The binder covers a surface of a putative bacterial L-ascorbate 6-phosphate lactonase made up of an exposed strand, a nearby helix and the loops around them. Several tryptophans lie here, with glutamates close by.

The target's sequence is: MSKVQSITRESWILSTFPEWGSWLNEEIEQEQVAPGTFAMWWLGCTGIWLKSEGGTNVCVDFWCGTGKQSHGNPLMKTGHQMQRMAGVKKLQPNLRTTPFVLDPFAIRQIDAVLATHDHNDHIDVNVAAAVMQNCADDVPFIGPQTCVDLWVGWGVPKERCIVVKPGDRSESERY

The starting minibinder, 63 residues long, is: MEKLSFREKIRYIFREVRENQENVVLKFLFNLRTLSANVYIIILLPDGSRSRTEVFLDLREAD

The predicted pose of the binder on its target:
């Protein structure tokens, strides 16, 4: 059984302890984007959610994993408060200190999943699993070859993936 | 109601994110015709409620 088939919302909750629940999912779903405008939500780290007029939804670099998956140093898993209490004189770059604000398993509708590069904090197996399990069977996974290799390795069918390079498409792809 | 300059608004948003970094979401509504944005600072409070502060930016006022 592939990772995108076996990962569950429960496994995600137990690894991330998300305090925001699905509140932001509902906020995004209810947003009525006026003509000539677009909405953007910052999801922490480099992750964003974009919604355009007409209801097109895209996520970019949505990462909702734990800091341990991105770093091996336990002191780096917590915010600056805990680093200070442990006696760190010069604060290291934080692991993920922003909350897990969007529940990938509560996404009901999305038009594309984008990743810009294959670093662990820009692409996420939980997002891939949630979209494969709960969303339309034609939602594309779009990114450079290294991101596609990760998605395919997790069990996303290759035909769901679109390889792009910088500058391949400049219009409307975000909508 | 905010009477702050563009730079003061940016500093305010940055301060709110830094001070609430484990409990903050930013939402942007960009208007492409007027080159402006409504920025919402959404903070999860200790009692489980969410505060929402709106800051309007006229992107043409950037120096």
């Amino acid at each position: 059984m592939s990772k995108v088939q076996s990962i569950t919302r429960e496994s995600w909750i137990l690894s991330t302890f998300p305090e925001w629940g699905s509140w932001l999912n509902e906020e995004i779903e209810q947003e009525q984007v006026a003509p000539g405008t677009f909405a953007m939500w910052w999801l922490g780290c480099t992750g964003i959610w974009l919604k355009s007029e007409g209801g097109t939804n895209v996520c970019v670099d949505f990462w909702c994993g734990t800091g341990k998956q991105s770093h091996g140093n336990p002191l780096m898993k917590t915010g600056h408060q805990m680093q200070r209490m442990a006696g760190v004189k010069k604060l290291q770059p934080n692991l993920r200190t922003t909350p897990f604000v969007l529940d990938p398993f509560a996404i009901r509708q999305i038009d594309a999943v984008l990743a810009t590069h294959d670093h662990n904090d820009h692409i996420d197996v939980n997002v891939a699993a949630a979209v494969m399990q709960n969303c339309a069977d034609d939602v594309p996974f779009i990114g450079p070859q290294t991101c596609v290799d990760l998605w395919v390795g997790w069990g996303v069918p290759k035909e769901r993936c679109i390889v792009v390079k910088p500058g391949d498409r400049s219009e409307s792809e975000r909508y | 109601m905010e009477k702050l300059s563009f730079r003061e608004k940016i500093r305010y948003i940055f301060r709110e994110v830094r001070e609430n970094q484990e409990n903050v979401v930013l939402k942007f509504l960009f208007n492409l015709r007027t080159l402006s944005a409504n920025v919402y600072i959404i903070i999860l409070l200790p009692d489980g409620s969410r505060s929402r502060t709106e800051v309007f930016l006229d992107l043409r006022e950037a120096d």

The structures and binding effects described here are all computed predictions, and none has been measured. The binder's first strand pairs with the target's strand through backbone hydrogen bonds to target G36, F38, M40 and W42. Every edit is made to the binder, and each mutant is compared with the baseline, the best design up to that point.

What does N31Q do to a first-strand residue that rests against target T37? The mutant is predicted to bind far more weakly, and no reliable bound structure emerges. Glutamine keeps the amide but adds a carbon, so the extra reach may be hard to accommodate.

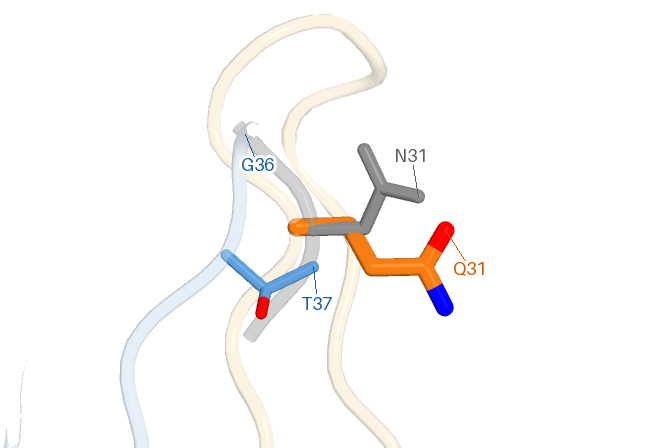
N31Q is shown near target G36 and T37, with the old side chain gray, the new one orange and target residues blue. Throughout, dashed lines are the polar contacts of just the one model drawn; the text follows the consensus of the predictions, so the two can differ.

How about R50H, in the binder's third strand, where arginine lies against target W23? Predicted affinity increases, and this becomes the baseline. Histidine touches both target W20 and W23, although binder K27 loses its salt bridge to target E27. A compact, flat ring probably suits the two tryptophans.

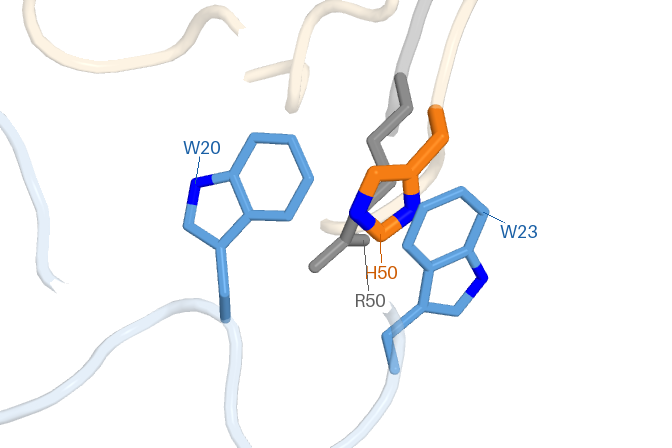
R50H is shown with target W20 and W23.

Can N31D put an acid where asparagine meets target T37? This mutant is predicted to bind worse. Aspartate still touches T37, and new contacts appear elsewhere, including a hydrogen bond from binder H50 to target W23, so the contacts do not explain the decline. The site may need both asparagine's length and its neutrality.

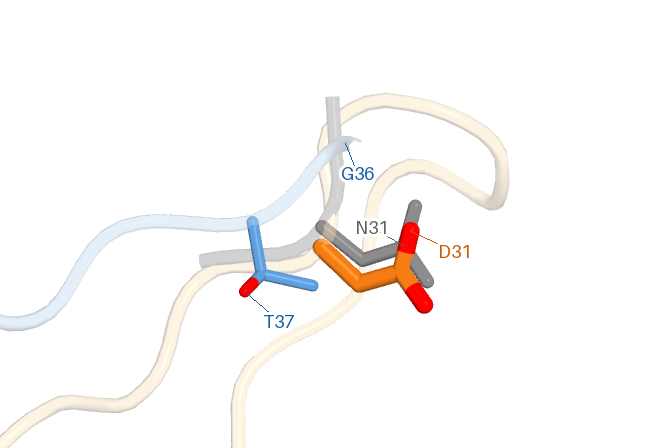
N31D is shown with target G36 and T37.

What happens with H50L, which trades the ring touching target W20 and W23 for an aliphatic chain? It is predicted to diminish binding. Leucine reaches only W23, while binder I42 loses target W20 and binder L44 loses target E19. The K27 bridge to target E27 returns, but packing across this patch seems to matter more.

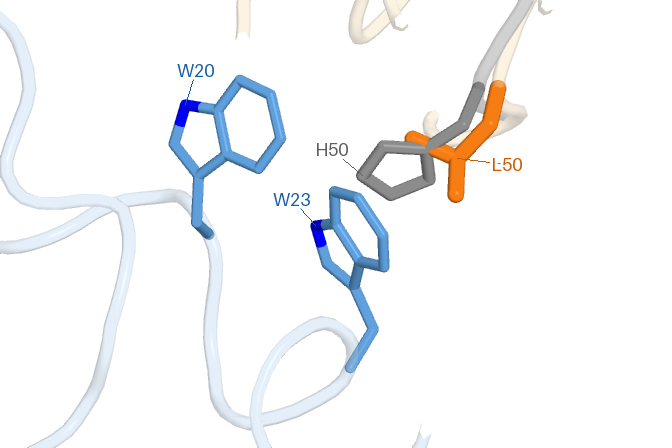
H50L is shown beside target W20 and W23.

Does I42L matter, given that it swaps an isomer into the second-strand position touching target W20 and W23? Predicted affinity decreases sharply, leaving no dependable model of the complex. Isoleucine branches at its beta carbon, which favors strands and may also provide the shape these rings need.

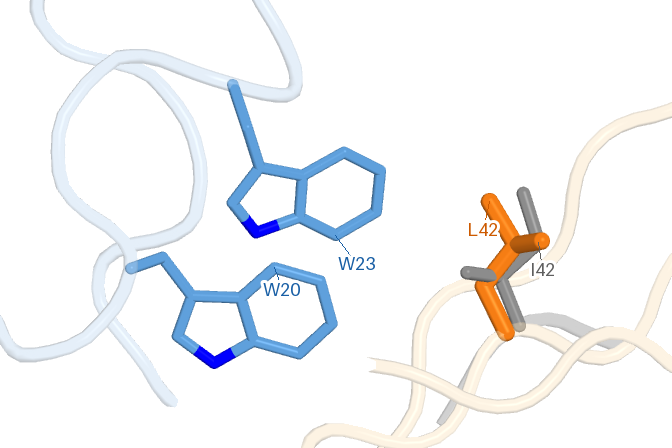
I42L is shown with target W20 and W23.

What about F14G, at a residue in the binder's first helix that has no lasting contact with the target? The mutant is predicted to bind much worse, and its placement becomes uncertain. Glycine removes a large side chain and loosens helices, so the damage is probably to the binder's own fold.

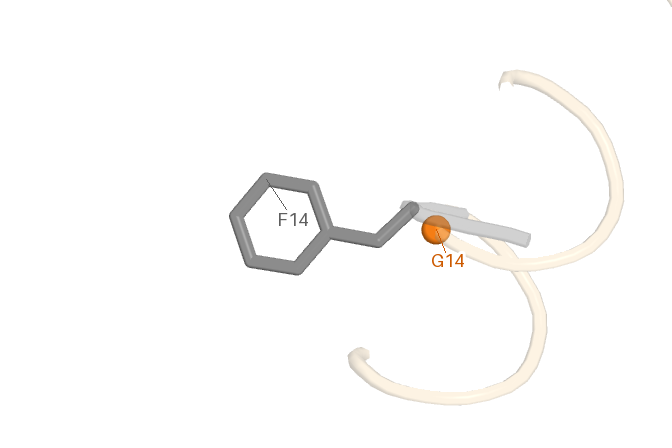
F14G is shown with no target residue close enough to draw.

How does H50V fare in place of the histidine that spans target W20 and W23? It is predicted to bind more weakly. Valine keeps only the W23 contact. Although it suits a strand, it appears, like leucine, to be a poorer partner for the tryptophans than histidine.

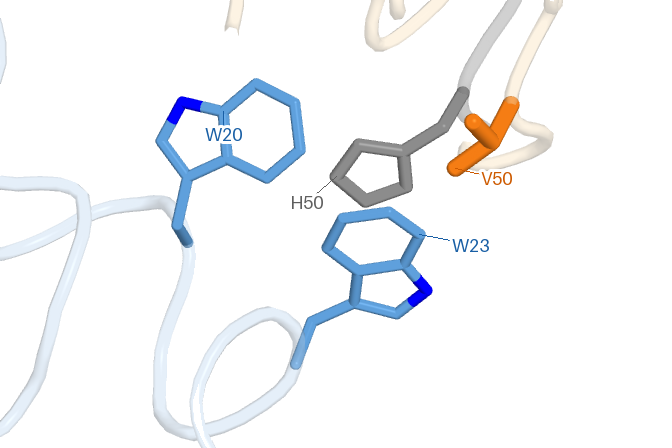
H50V is shown beside target W20 and W23.

What follows from V24E, where a first-strand valine only grazes target W20? Predicted affinity decreases steeply, and the binder finds no convincing position. A charge may be costly this near the tryptophan, and target E19 could repel it.

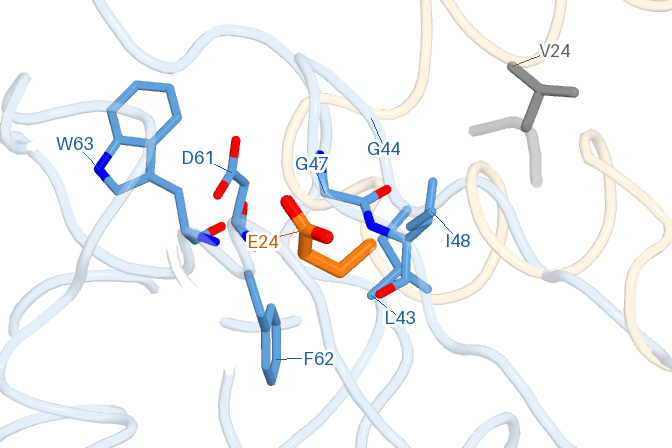
V24E is laid onto the earlier design's pose, with target residues including L43, D61, F62 and W63.

And L44E, replacing the second-strand leucine that lies against target E19 and W20? This edit is predicted to diminish binding greatly, with no trustworthy complex to inspect. It probably both weakens hydrophobic packing and brings two negative charges together.

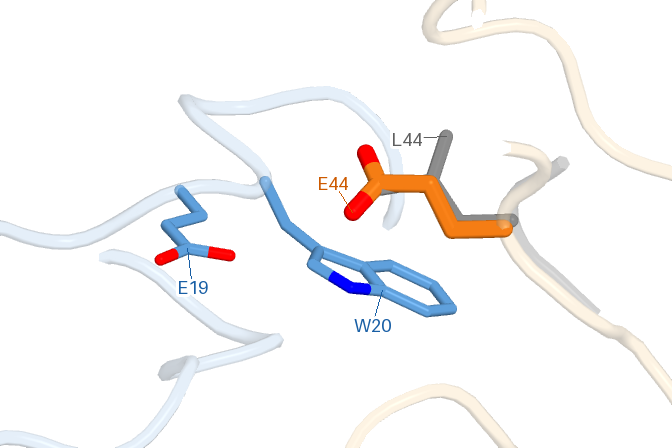
L44E is shown with target E19 and W20.

Is there room for V17L/L29F, enlarging a helix residue that touches target W42 and a strand residue that touches target A39? The pair is predicted to bind far worse, and no bound arrangement is well supported. Crowding is plausible, but either edit could be responsible.

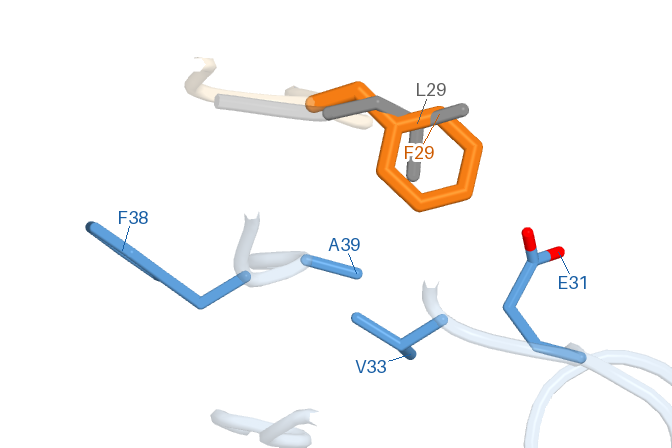
L29F is shown with target E31, V33, F38 and A39.

What does Q21Y bring to a binder loop that just brushes target T98 and P99? Predicted affinity is essentially unchanged, so the baseline stays. Tyrosine hydrogen-bonds to target T97 and lies against T97 and T98. Additional contacts need not pay, perhaps because fixing a loop in place has its own cost.

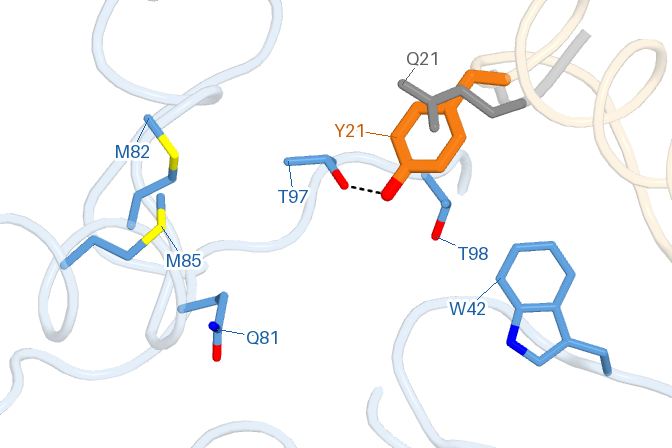
Q21Y is shown with target residues including W42, M82, T97 and T98.

What if N23L/L44E combines a change at a loop asparagine skimming target E19, W20 and P99 with replacement of the leucine against E19 and W20? The mutant is predicted to bind more weakly. Binder L23 scarcely meets the target, and E44 still touches W20, but both it and binder E22 sit near target E19, suggesting repulsion. The loss is smaller than with L44E alone, so N23L may cushion it.

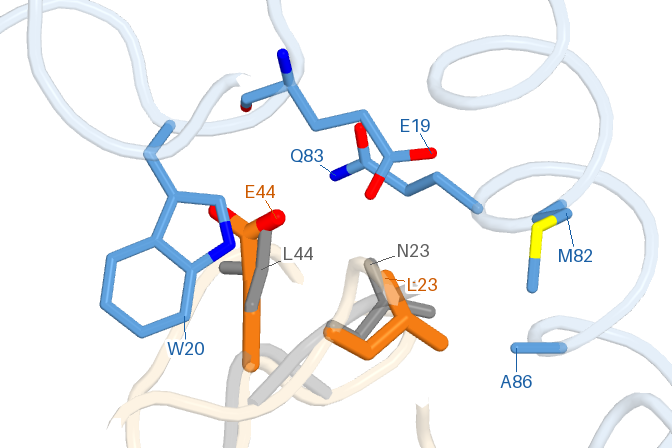
N23L/L44E is shown with target residues including E19 and W20, with the old binder laid onto the new pose.

What comes of K27E, when binder K27 forms a salt bridge with target E31 and lies along target W41? Predicted affinity decreases drastically, and the complex can no longer be modelled with confidence. The reversal likely turns attraction into repulsion from target E31 and E27.

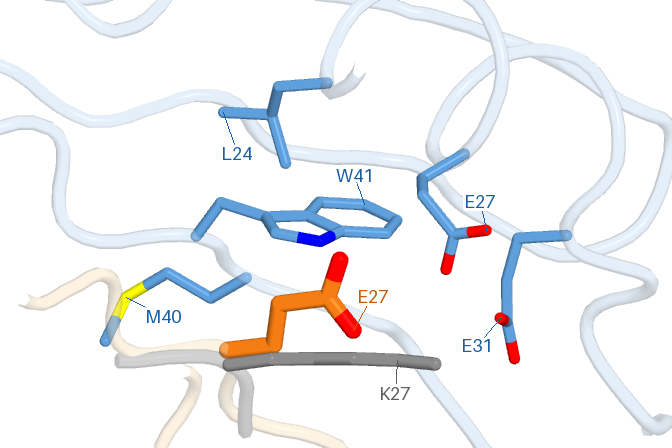
K27E is laid onto the earlier design's pose, with target residues including E27, E31 and W41.

Would L26F suit a position that both touches target W42 and hydrogen-bonds to its backbone? It is predicted to bind much more weakly. Both interactions persist, so the contacts leave the result unexplained. The larger ring may fit awkwardly between the binder and the tryptophan.

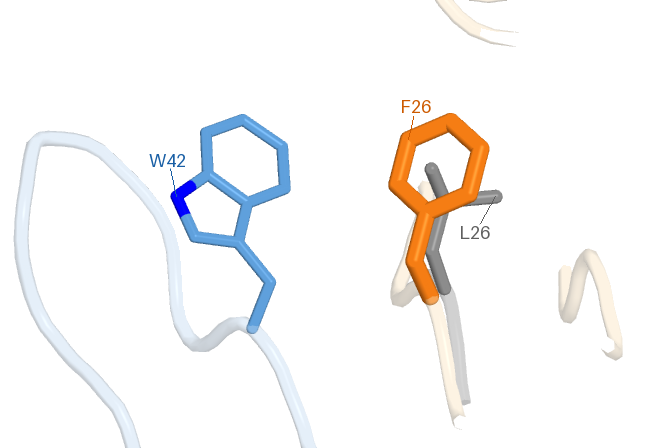
L26F is shown beside target W42.

What does V25T do where a first-strand valine nestles against target W20, L24 and V101? It is predicted to boost binding, and joins R50H in the baseline. Threonine keeps W20, gives up the other two contacts and hydrogen-bonds to the backbone of target W42. Its hydroxyl probably adds an anchor while its branched shape preserves the strand.

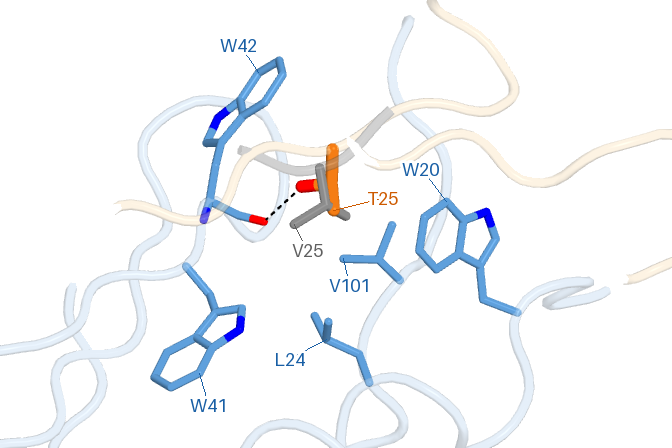
V25T is shown with target W20, L24, W41, W42 and V101.

How does V24R play out, with valine now in glancing contact with target W20 and P99? Predicted affinity decreases. Arginine makes the same faint contacts and binder K27 regains its bridge to target E27, so the interface offers no clear cause. Since glutamate also did poorly, a long, charged side chain may be unwelcome here.

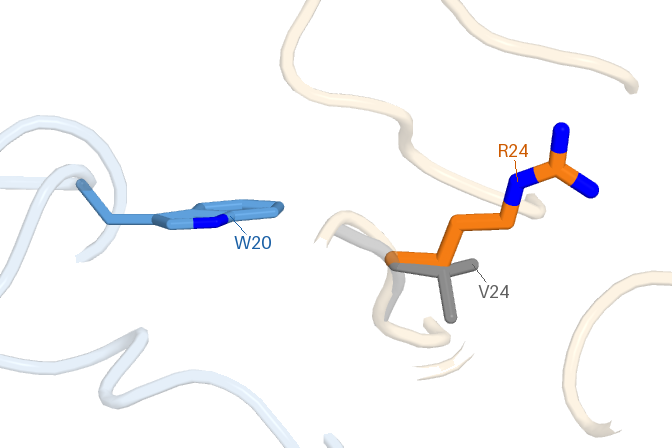
V24R is shown near target W20.

What about L26I/H50L, changing the leucine paired with target W42 and the histidine against target W20 and W23? Together they are predicted to bind far worse. Both new residues keep those contacts and binder K27 again bridges to target E27, while binder R52 loses its packing against W23. H50L was unfavorable on the earlier baseline, and L26I may add a shape mismatch, but its share is not isolated.

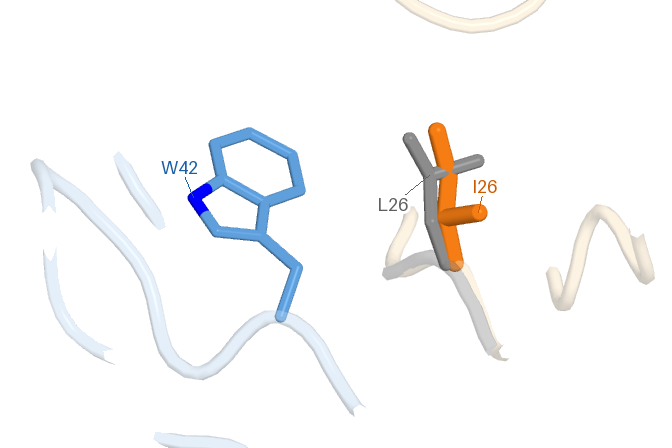
L26I is shown beside target W42.

What is the effect of V24T/I43R, altering the valine that grazes target W20 and P99 and a second-strand isoleucine with no persistent target contact? This mutant is predicted to bind more tightly, and both edits enter the baseline. Binder T24 lightly touches target W20, W42 and P99, while R43 stays clear of the target. The contacts explain little; a more polar binder surface may help, but neither edit can be credited alone.

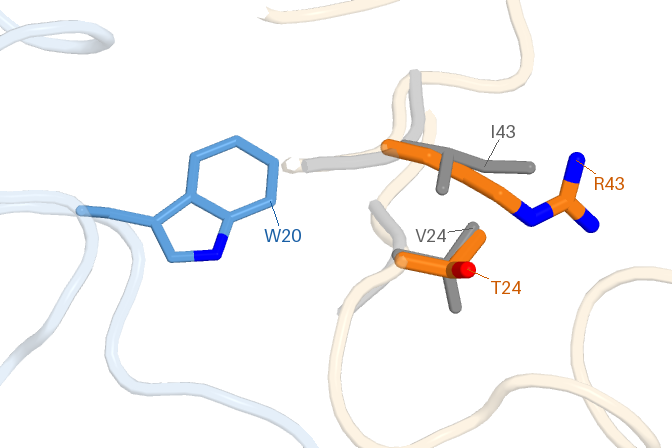
V24T/I43R is shown near target W20.

How does F14L/L29Q compare, changing the helix phenylalanine that has no regular target contact and the leucine against target A39? It is predicted to bind about as well, and is not carried forward. Binder L14 remains away from the target, and Q29 only skims target E31 and F38. Leucine may support the fold where glycine could not, and the A39 contact looks dispensable, though the edits could offset each other.

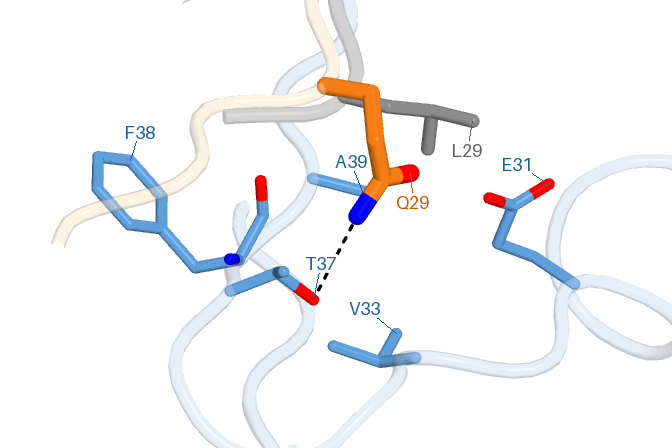
L29Q is shown with target E31, V33, T37, F38 and A39.

The best design overall carries V24T/V25T/I43R/R50H and is predicted to bind far more tightly than the starting design.

Its sequence is: MEKLSFREKIRYIFREVRENQENTTLKFLFNLRTLSANVYIIRLLPDGSHSRTEVFLDLREAD

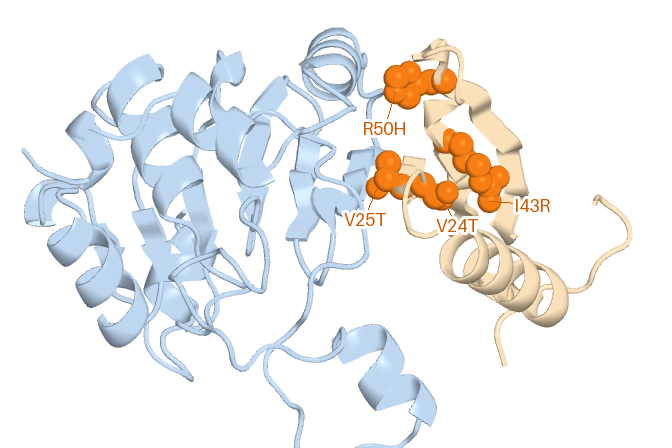
The whole final complex has the target in pale blue, the binder in pale orange and the changed side chains as orange spheres.

So what does this target want? The predictions favor a binder strand whose L26, F28, F30 and L32 pair with the backbone of target W42, M40, F38 and G36. Along that strand, they favor threonine at 25 for an extra backbone hydrogen bond, leucine at 26 against target W42, a positive side chain at 27 facing target E31, and asparagine at 31 beside target T37. Around target W20 and W23, they favor isoleucine at binder position 42, leucine at 44 and histidine at 50, which also hydrogen-bonds to W23 in the final model. Binder position 24 does best small and uncharged, and 14 seems to need a hydrophobic side chain to support the fold.

The models argue against acids facing target E19, E27 or E31, glycine at binder position 14, and added bulk at 26 or 31. Even a swap between isomers can be costly in these predictions, and a new contact does not by itself mean higher predicted affinity.